Side-chain changes in a minibinder against UPF0145 protein SYNPCC7002_A1337

The target is UPF0145 protein SYNPCC7002_A1337 from Picosynechococcus sp.

Target sequence: MILSTTNTIEGATITSYQGVVTAEVVYGTNALRDFFAGIRDMIGGRTASYERIFEKGHQEALRELESNAQKRGADAVIGISMDTGTINVDDKGVLLLITATGTAVKLG

Starting binder: SFSPEVLVGLYDLSEEIAAAESEEEMRRHVRRFERRFPGWRVRYEREIEDGPPIVMMTPSRVQ

The two are predicted to dock like this:
Amino acid sequence: MILSTTNTIEGATITSYQGVVTAEVVYGTNALRDFFAGIRDMIGGRTASYERIFEKGHQEALRELESNAQKRGADAVIGISMDTGTINVDDKGVLLLITATGTAVKLG
Amino acid sequence: SFSPEVLVGLYDLSEEIAAAESEEEMRRHVRRFERRFPGWRVRYEREIEDGPPIVMMTPSRVQ
Repeated sequence: MILSTTNTIEGATITSYQGVVTAEVVYGTNALRDFFAGIRDMIGGRTASYERIFEKGHQEALRELESNAQKRGADAVIGISMDTGTINVDDKGVLLLITATGTAVKLG
Repeated sequence: SFSPEVLVGLYDLSEEIAAAESEEEMRRHVRRFERRFPGWRVRYEREIEDGPPIVMMTPSRVQ
């Protein structure tokens, strides 16, 4: 399936809109707390490892987005936007959230 | 959906994974969580050398 941040697909025509699709990935915050605290004091390999973990989270969000679009009979997802946020867990702390949204479409 | 119970469970699981002494212990914690919250699937990654695994969770699609 084609996944794009653009509103169009090169070489294809959008024939119908199948609606909005979303996906979410939630991380345990204690492992990421050390990452954010360490960035200022620690440079190098650890930073690269955290970047790879975030990349994996983004890839997982895109796989879920594609799966949700496939259930709607879509050929592509356009206008994809990804955002990172936090969720409070009462007095315990926060969890990191990656969200993805897009519009599922059929192509001609 | 993010119920308060699942969020507390995710936080606690993150702590349990960080404290685990073996891969088998980590898998037991994950299985217990997924049985308690069948709408969620959990993965953990060991990309951080000498650090605890990073826990990632997504809504379950059951397949």

All structures and binding effects described here are computed predictions, and experiments might show something different.

1. The first candidate introduces p.Glu47Tyr, p.Met57Leu and p.Pro59Val, and is predicted to bind far more tightly than the starting design. On binder strand 1, Tyr47 gives up the glutamate's salt bridges to target Arg52 and Lys56 but still lies against Ile53 and Lys56, whose aliphatic carbons may suit a ring. On strand 2, Leu57 keeps only the backbone hydrogen bond to target Val26, while Val59, having the amide hydrogen that proline lacks, pairs with the backbone of target Glu24. The substitutions cannot be credited separately, and all pass into the running best.

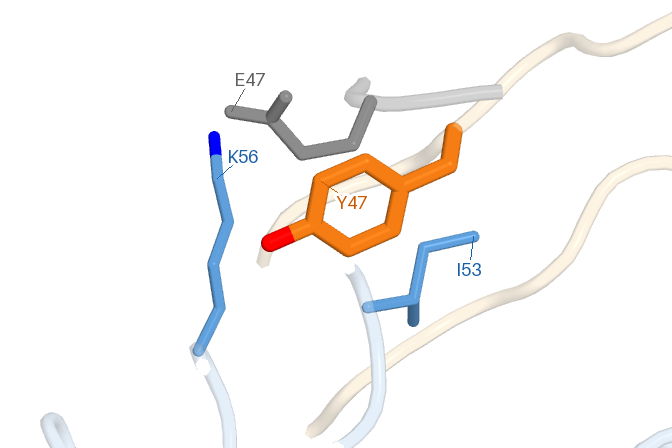
The p.Glu47Tyr site beside target Ile53 and Lys56, with the old binder overlaid on the new pose, the old side chain gray, the new one orange and target residues blue. These views use one predicted model apiece and draw its polar contacts as dashes; the text counts only contacts that most of the models share.

2. Together, p.Leu7Gln, p.Tyr47Asp and p.Met56Glu are expected to reduce affinity. Gln7, on binder helix 1, still meets target Ile87, but the short Asp47 only grazes target Ile53. Glu56, on strand 2, stays against target Val25 and Tyr27 and hydrogen-bonds to the latter, yet brings a negative charge near target Glu60. Lost packing and repulsion plausibly outweigh the new bond, and the running best stands.

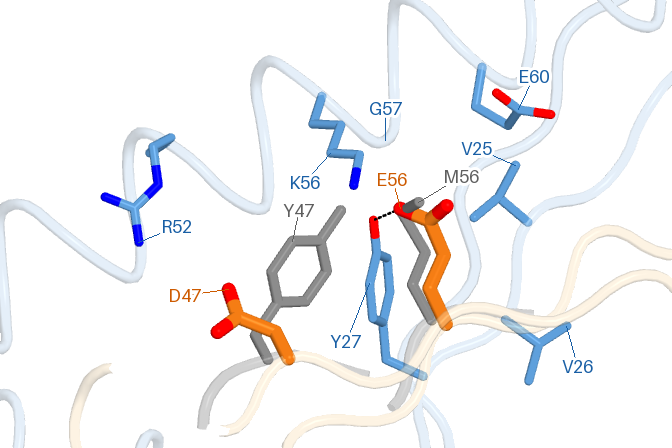
Substitutions p.Met56Glu and p.Tyr47Asp, with target residues including Val25, Tyr27, Lys56 and Glu60.

3. The combination of p.Glu45Ala, p.Glu49Arg and p.Leu57Arg is predicted to be strongly deleterious and is dropped. The binder cannot be placed reliably, so only the old contacts offer clues. Its Glu45, on strand 1, merely brushes target Lys56, whereas loop residue Glu49 forms a salt bridge with target Arg52 that charge reversal would remove. Arg57 would also put a charge beside the nonpolar target Val26.

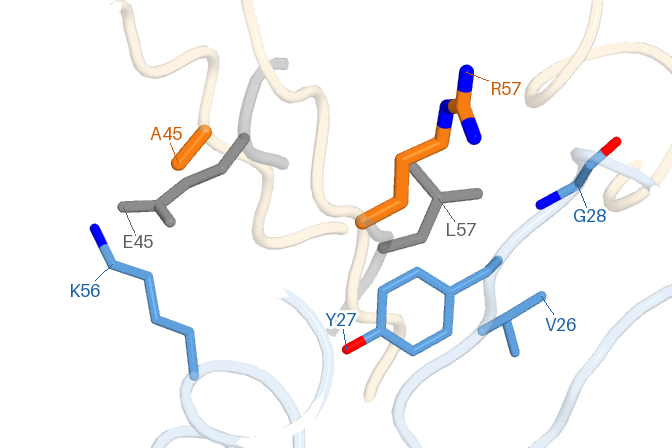
Substitutions p.Leu57Arg and p.Glu45Ala, overlaid on the earlier pose near target Val26, Tyr27, Gly28 and Lys56.

4. With p.Tyr47Val, p.Glu49Ala and p.Thr58Lys, the predicted effect is strongly negative. Binder Val47 reaches target Ile53 but not Lys56, and Ala49 forfeits the salt bridge to target Arg52. On strand 2, Lys58 pairs with target Glu60 but leaves Val25 and Glu64, and neighboring binder Val59 loses its backbone bond to target Glu24. The new ion pair seems poor compensation, and nothing is retained.

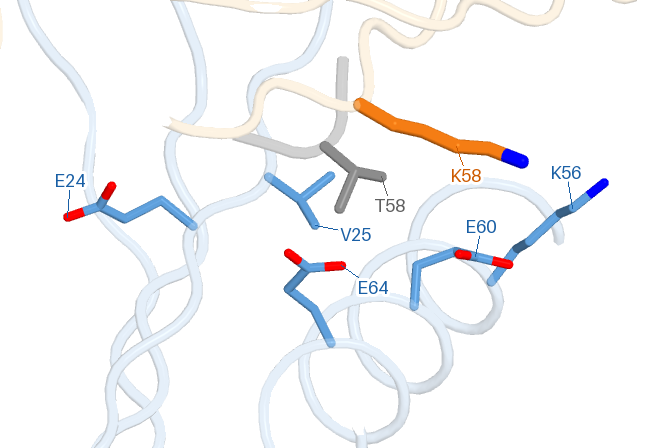
The p.Thr58Lys site with target Glu24, Val25, Lys56, Glu60 and Glu64.

5. Introducing p.Phe2Tyr, p.Pro53Ile and p.Val59Ala is predicted to destabilize the complex greatly. In the binder's loops, Tyr2 hydrogen-bonds to target Glu24 and the Ile53 backbone to target Asn30. However, the binder shifts: Ala59 pairs with target Val26 instead of Glu24, and Tyr47 comes away from target Ile53. The altered strand pairing may cost more than the added bonds provide. The running best is unchanged.

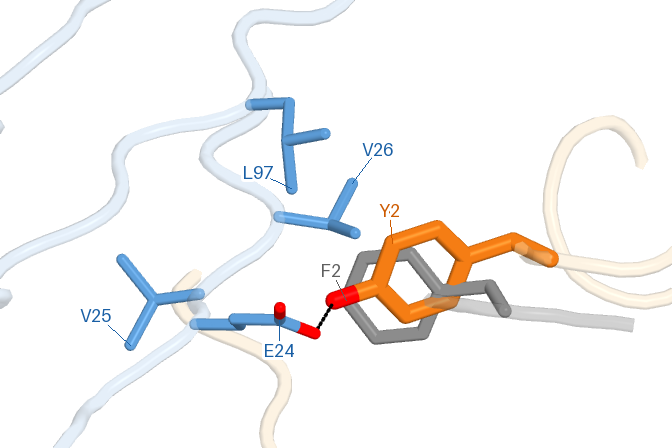
The p.Phe2Tyr site with target Glu24, Val25, Val26 and Leu97.

6. A candidate carrying p.Asp12Glu, p.Tyr47Phe and p.Val59Asn is predicted to bind far more weakly and is set aside. On binder helix 1, Glu12 loses the salt bridge to target Lys92 despite keeping its charge. Phe47 still covers target Ile53 and Lys56, and Asn59 preserves its backbone bond. The binder moves, though, separating its Val8 from target Lys92 and its Tyr11 from target Leu95, so disturbed helix contacts may contribute.

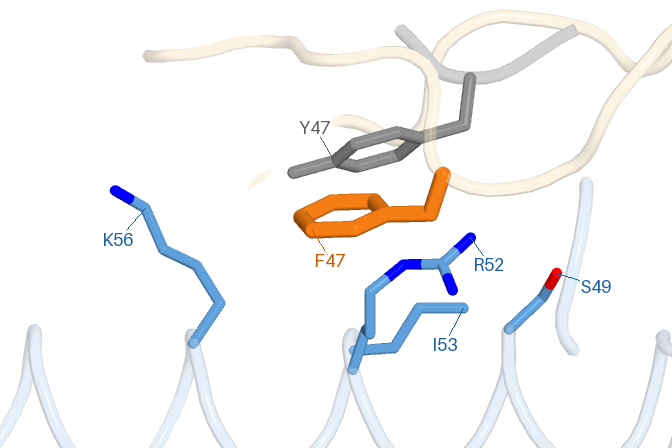
The p.Tyr47Phe site with target Ser49, Arg52, Ile53 and Lys56, the old binder overlaid on the new pose.

7. Pairing p.Asp12Glu with p.Leu57Ala is expected to reduce affinity sharply, and neither is kept. No dependable arrangement of the complex emerges. Lengthening binder Asp12 may again upset its pairing with target Lys92, and Ala57 may support the strand alongside target Val26 poorly, but both explanations are conjecture.

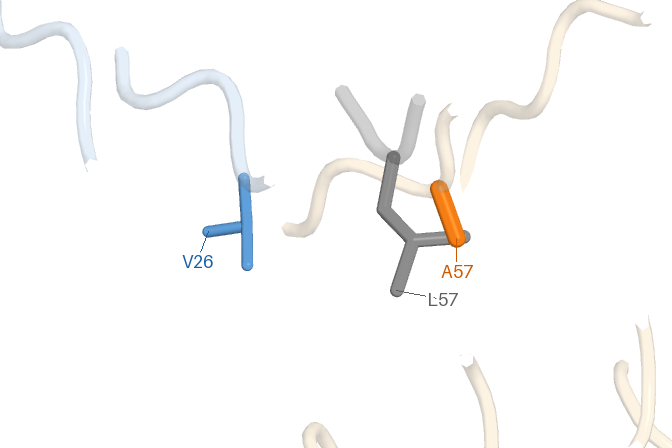
Substitution p.Leu57Ala, overlaid on the earlier pose beside target Val26.

8. For p.Arg43Glu with p.Ser60Gln, the predicted effect is negative. Arg43, on binder strand 1, bridges to target Glu60 and Glu64 while sitting near Arg63. Glutamate inverts this arrangement, pairing with the arginine but facing the acids, probably an unfavorable exchange. On strand 2, Gln60 hydrogen-bonds to target Asn68 in place of Glu64. The running best stays.

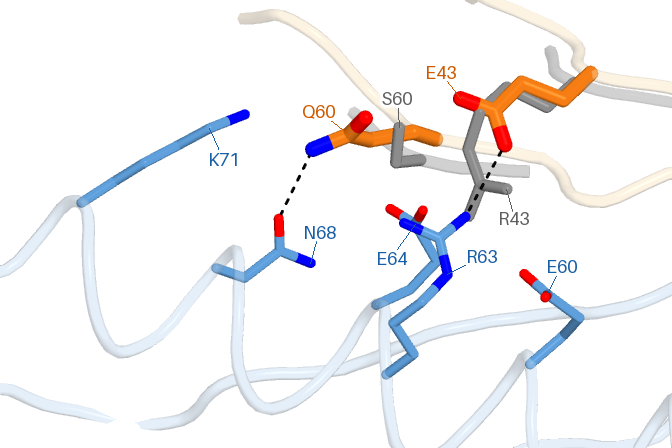
Substitutions p.Arg43Glu and p.Ser60Gln with target Glu60, Arg63, Glu64, Asn68 and Lys71.

9. Combining p.Glu49Val and p.Leu57Met is expected to enhance affinity. Binder Val49 trades the salt bridge to target Arg52 and contact with Ser49 and Ile53 for a place against Tyr50. The restored Met57 adds packing to its backbone bond with target Val26, and binder Ile54 now meets target Tyr27. Nonpolar contact appears to repay the lost ion pair, and both substitutions enter the running best.

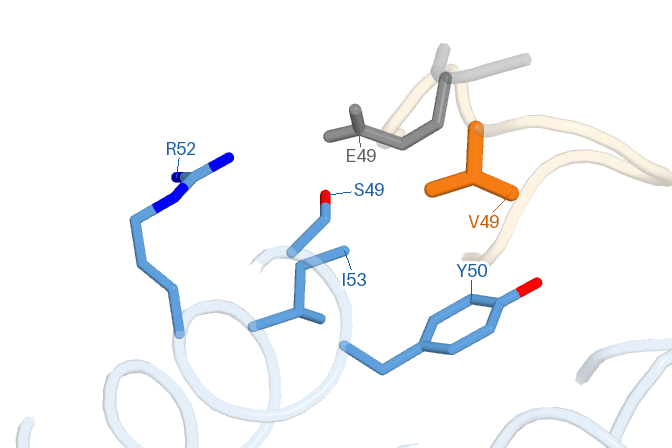
The p.Glu49Val site with target Ser49, Tyr50, Arg52 and Ile53.

10. The set p.Asp12Thr, p.Tyr47Glu and p.Met57Ile is predicted to be strongly deleterious. Binder Thr12 has no charge to offer target Lys92, Glu47 only skims target Ile53 and Lys56, and Ile57 holds target Val26 through the backbone alone. Binder Val49 and Ile54 also leave target Tyr50 and Tyr27, respectively. New hydrogen bonds from the loop backbone to target Arg46 and Asn30 apparently fail to compensate, and the candidate is discarded.

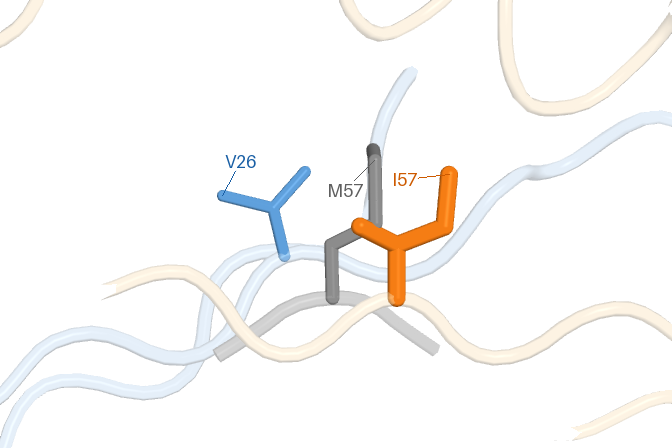
The p.Met57Ile site beside target Val26.

11. Together, p.Tyr44Phe, p.Ile48Val and p.Val59Pro are predicted to stabilize the complex, and all join the running best. Binder Pro59 surrenders the backbone bond to target Glu24 and rests against Val26, suggesting that this bond is dispensable. Binder positions 44, on strand 1, and 48, in the loop, have no persistent target contact before or after, so the contacts cannot explain any contribution they make.

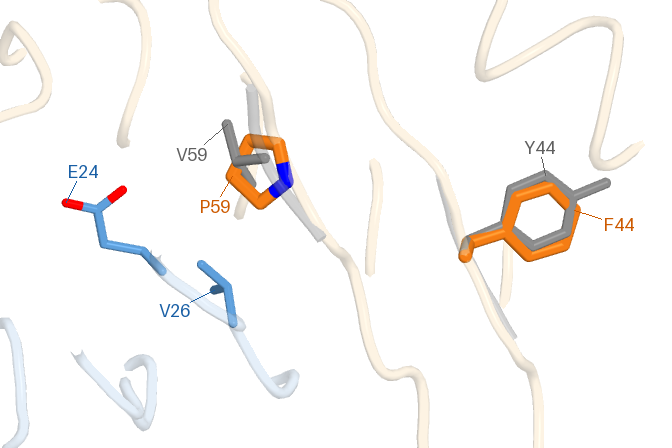
Substitutions p.Val59Pro and p.Tyr44Phe, with target Glu24 and Val26.

12. With p.Met57Leu, p.Pro59Val and p.Ser60Asp, the candidate is predicted to bind more weakly and is not retained. The backbone bond to target Glu24 returns, but binder positions 57 and 59 both lose their packing against target Val26. Binder Asp60 gains a salt bridge to target Lys71 while approaching the like-charged Glu64. Either the lost packing or the repulsion could be responsible.

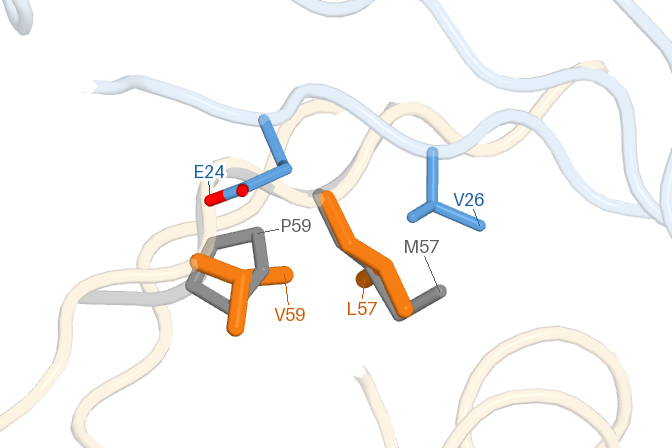
Substitutions p.Met57Leu and p.Pro59Val beside target Glu24 and Val26.

13. The predicted effect of p.Ser1Lys with p.Val55Arg is strongly negative, leaving the running best in place. The binder's position becomes uncertain. Its terminal Ser1 has no lasting target contact to lose, whereas Val55, on strand 2, pairs with the backbone of target Gly28. Arginine could in principle make the same bond, so any disruption by its bulk or charge remains a guess.

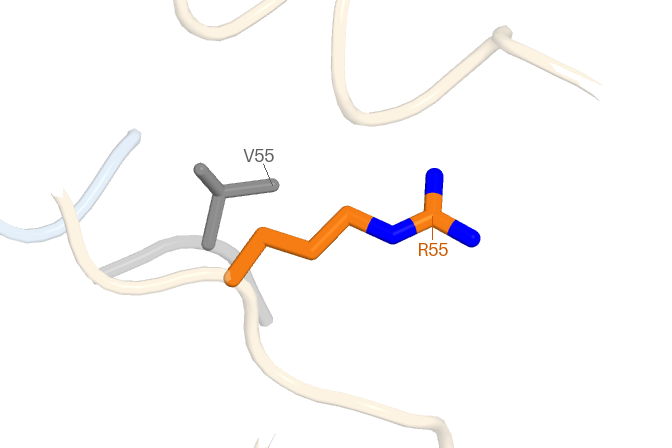
The p.Val55Arg site, with no target residue near enough to be drawn.

14. Introducing p.Val8Tyr, p.Asp50Val and p.Pro59Ile is expected to reduce affinity. On binder helix 1, Tyr8 keeps contact with target Val89 and Lys92 and adds a hydrogen bond to Asp90. Loop residue Val50 remains peripheral, and Ile59 both contacts target Val26 and bonds to the Glu24 backbone. Although binder Phe2 leaves target Val26, the contacts mostly look richer and do not explain the result. None of these substitutions is kept.

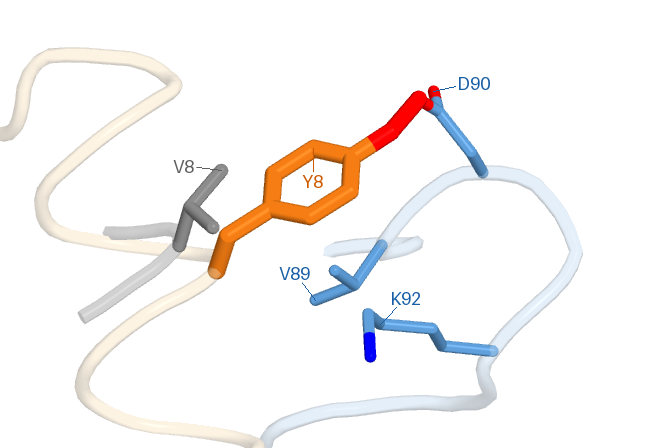
The p.Val8Tyr site with target Val89, Asp90 and Lys92.

15. Substitutions p.Tyr11Phe, p.Met56Leu and p.Pro59Trp are predicted to destabilize the complex severely and are dropped. There is no trustworthy geometry to inspect. In the running best, Tyr11 of helix 1 nestles among target Thr29, Val89, Lys92, Gly93 and Leu95 and hydrogen-bonds to the Lys92 backbone, which a phenylalanine side chain cannot do. Branching at binder position 56 or a bulky indole at 59 might equally disturb strand 2.

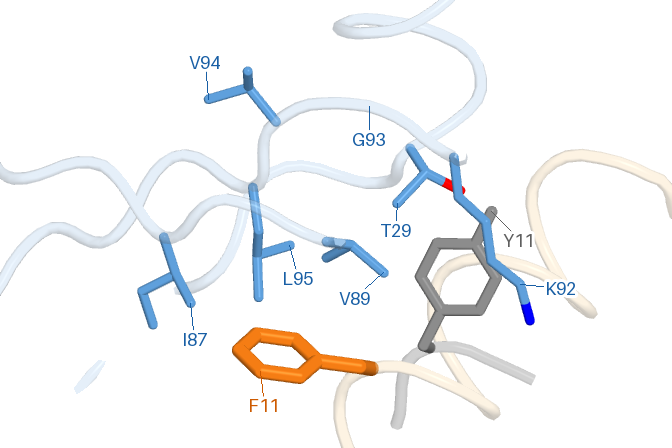
The p.Tyr11Phe site with target residues including Thr29, Val89, Lys92, Gly93 and Leu95.

16. A candidate with p.Ser1Gln, p.Leu7Phe and p.Ile54Arg is predicted to bind much more weakly. Binder Gln1 stays unengaged, and Phe7 maintains contact with target Ile87. On strand 2, Arg54 abandons the isoleucine's hydrophobic cluster of target Tyr27, Phe35, Tyr50 and Ile53, turning toward Asn30 and a salt bridge with Asp34. Vacating that cluster is the likeliest cost, and the running best stands.

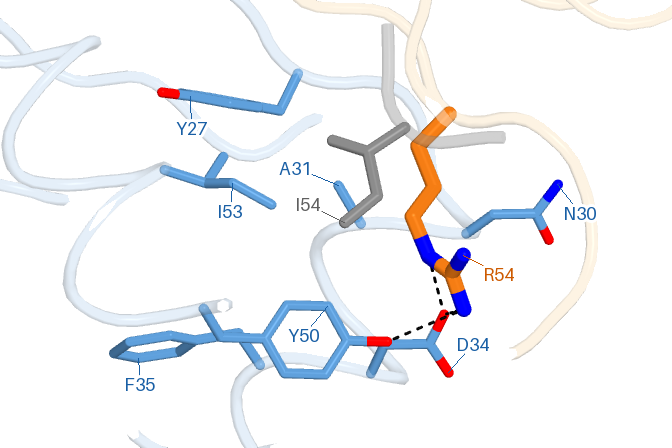
The p.Ile54Arg site with target residues including Tyr27, Asn30, Asp34, Phe35, Tyr50 and Ile53.

17. Pairing p.Tyr11Glu with p.Met56Asn is predicted to be highly deleterious, and neither is adopted. No convincing binding mode is found. Binder position 11 loses the ring that lies against target Val89 and Leu95, and position 56 loses the long side chain spanning target Val25, Tyr27 and Glu60. Smaller polar groups probably cover these surfaces poorly.

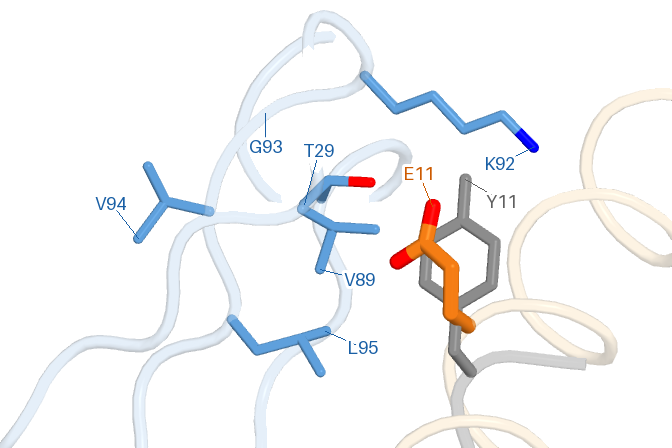
The p.Tyr11Glu site with target Thr29, Val89, Lys92, Gly93, Val94 and Leu95.

The overall best is candidate 11, which has a confidently modelled interface and is predicted to bind far more tightly than the starting design. It carries p.Tyr44Phe, p.Glu47Tyr, p.Ile48Val and p.Glu49Val, with Met57 and Pro59 back as they began.

Final binder: SFSPEVLVGLYDLSEEIAAAESEEEMRRHVRRFERRFPGWRVRFERYVVDGPPIVMMTPSRVQ

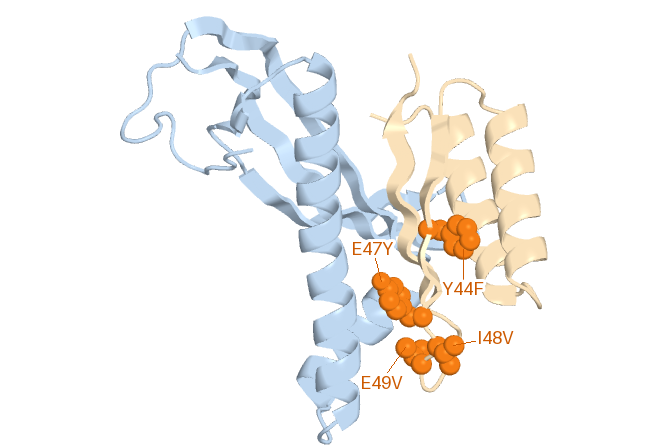
The whole final complex, with the target pale blue, the binder pale orange and side chains that differ from the start as orange spheres.

The predictions favor a binder that pairs a strand with the target and surrounds it with nonpolar packing. Binder Val55 and Met57 supply the backbone bonds to target Gly28 and Val26. Met57, Pro59 and Phe2 cover target Val26, Met56 lies over target Val25 and Tyr27, and a hydrophobic Ile54 occupies the cluster around target Phe35 and Tyr50. Along the target helix, the favored binder has a tyrosine at 47 against Ile53 and Lys56, a small nonpolar residue at 49 against Tyr50, and a positive charge at 43 facing Glu60 and Glu64. On binder helix 1, the preference is for aliphatic Leu7 and Val8 against target Ile87 and Val89, with Tyr11's ring and hydroxyl and Asp12's short acidic side chain engaging target Lys92.

Because the substitutions always come in groups, each positional preference is an inference. Taken together, the predictions argue against charged or polar side chains at binder positions 54 to 57, acids at 47 or near target Glu60 and Glu64, and added hydrogen bonds or salt bridges that come at the expense of hydrophobic packing.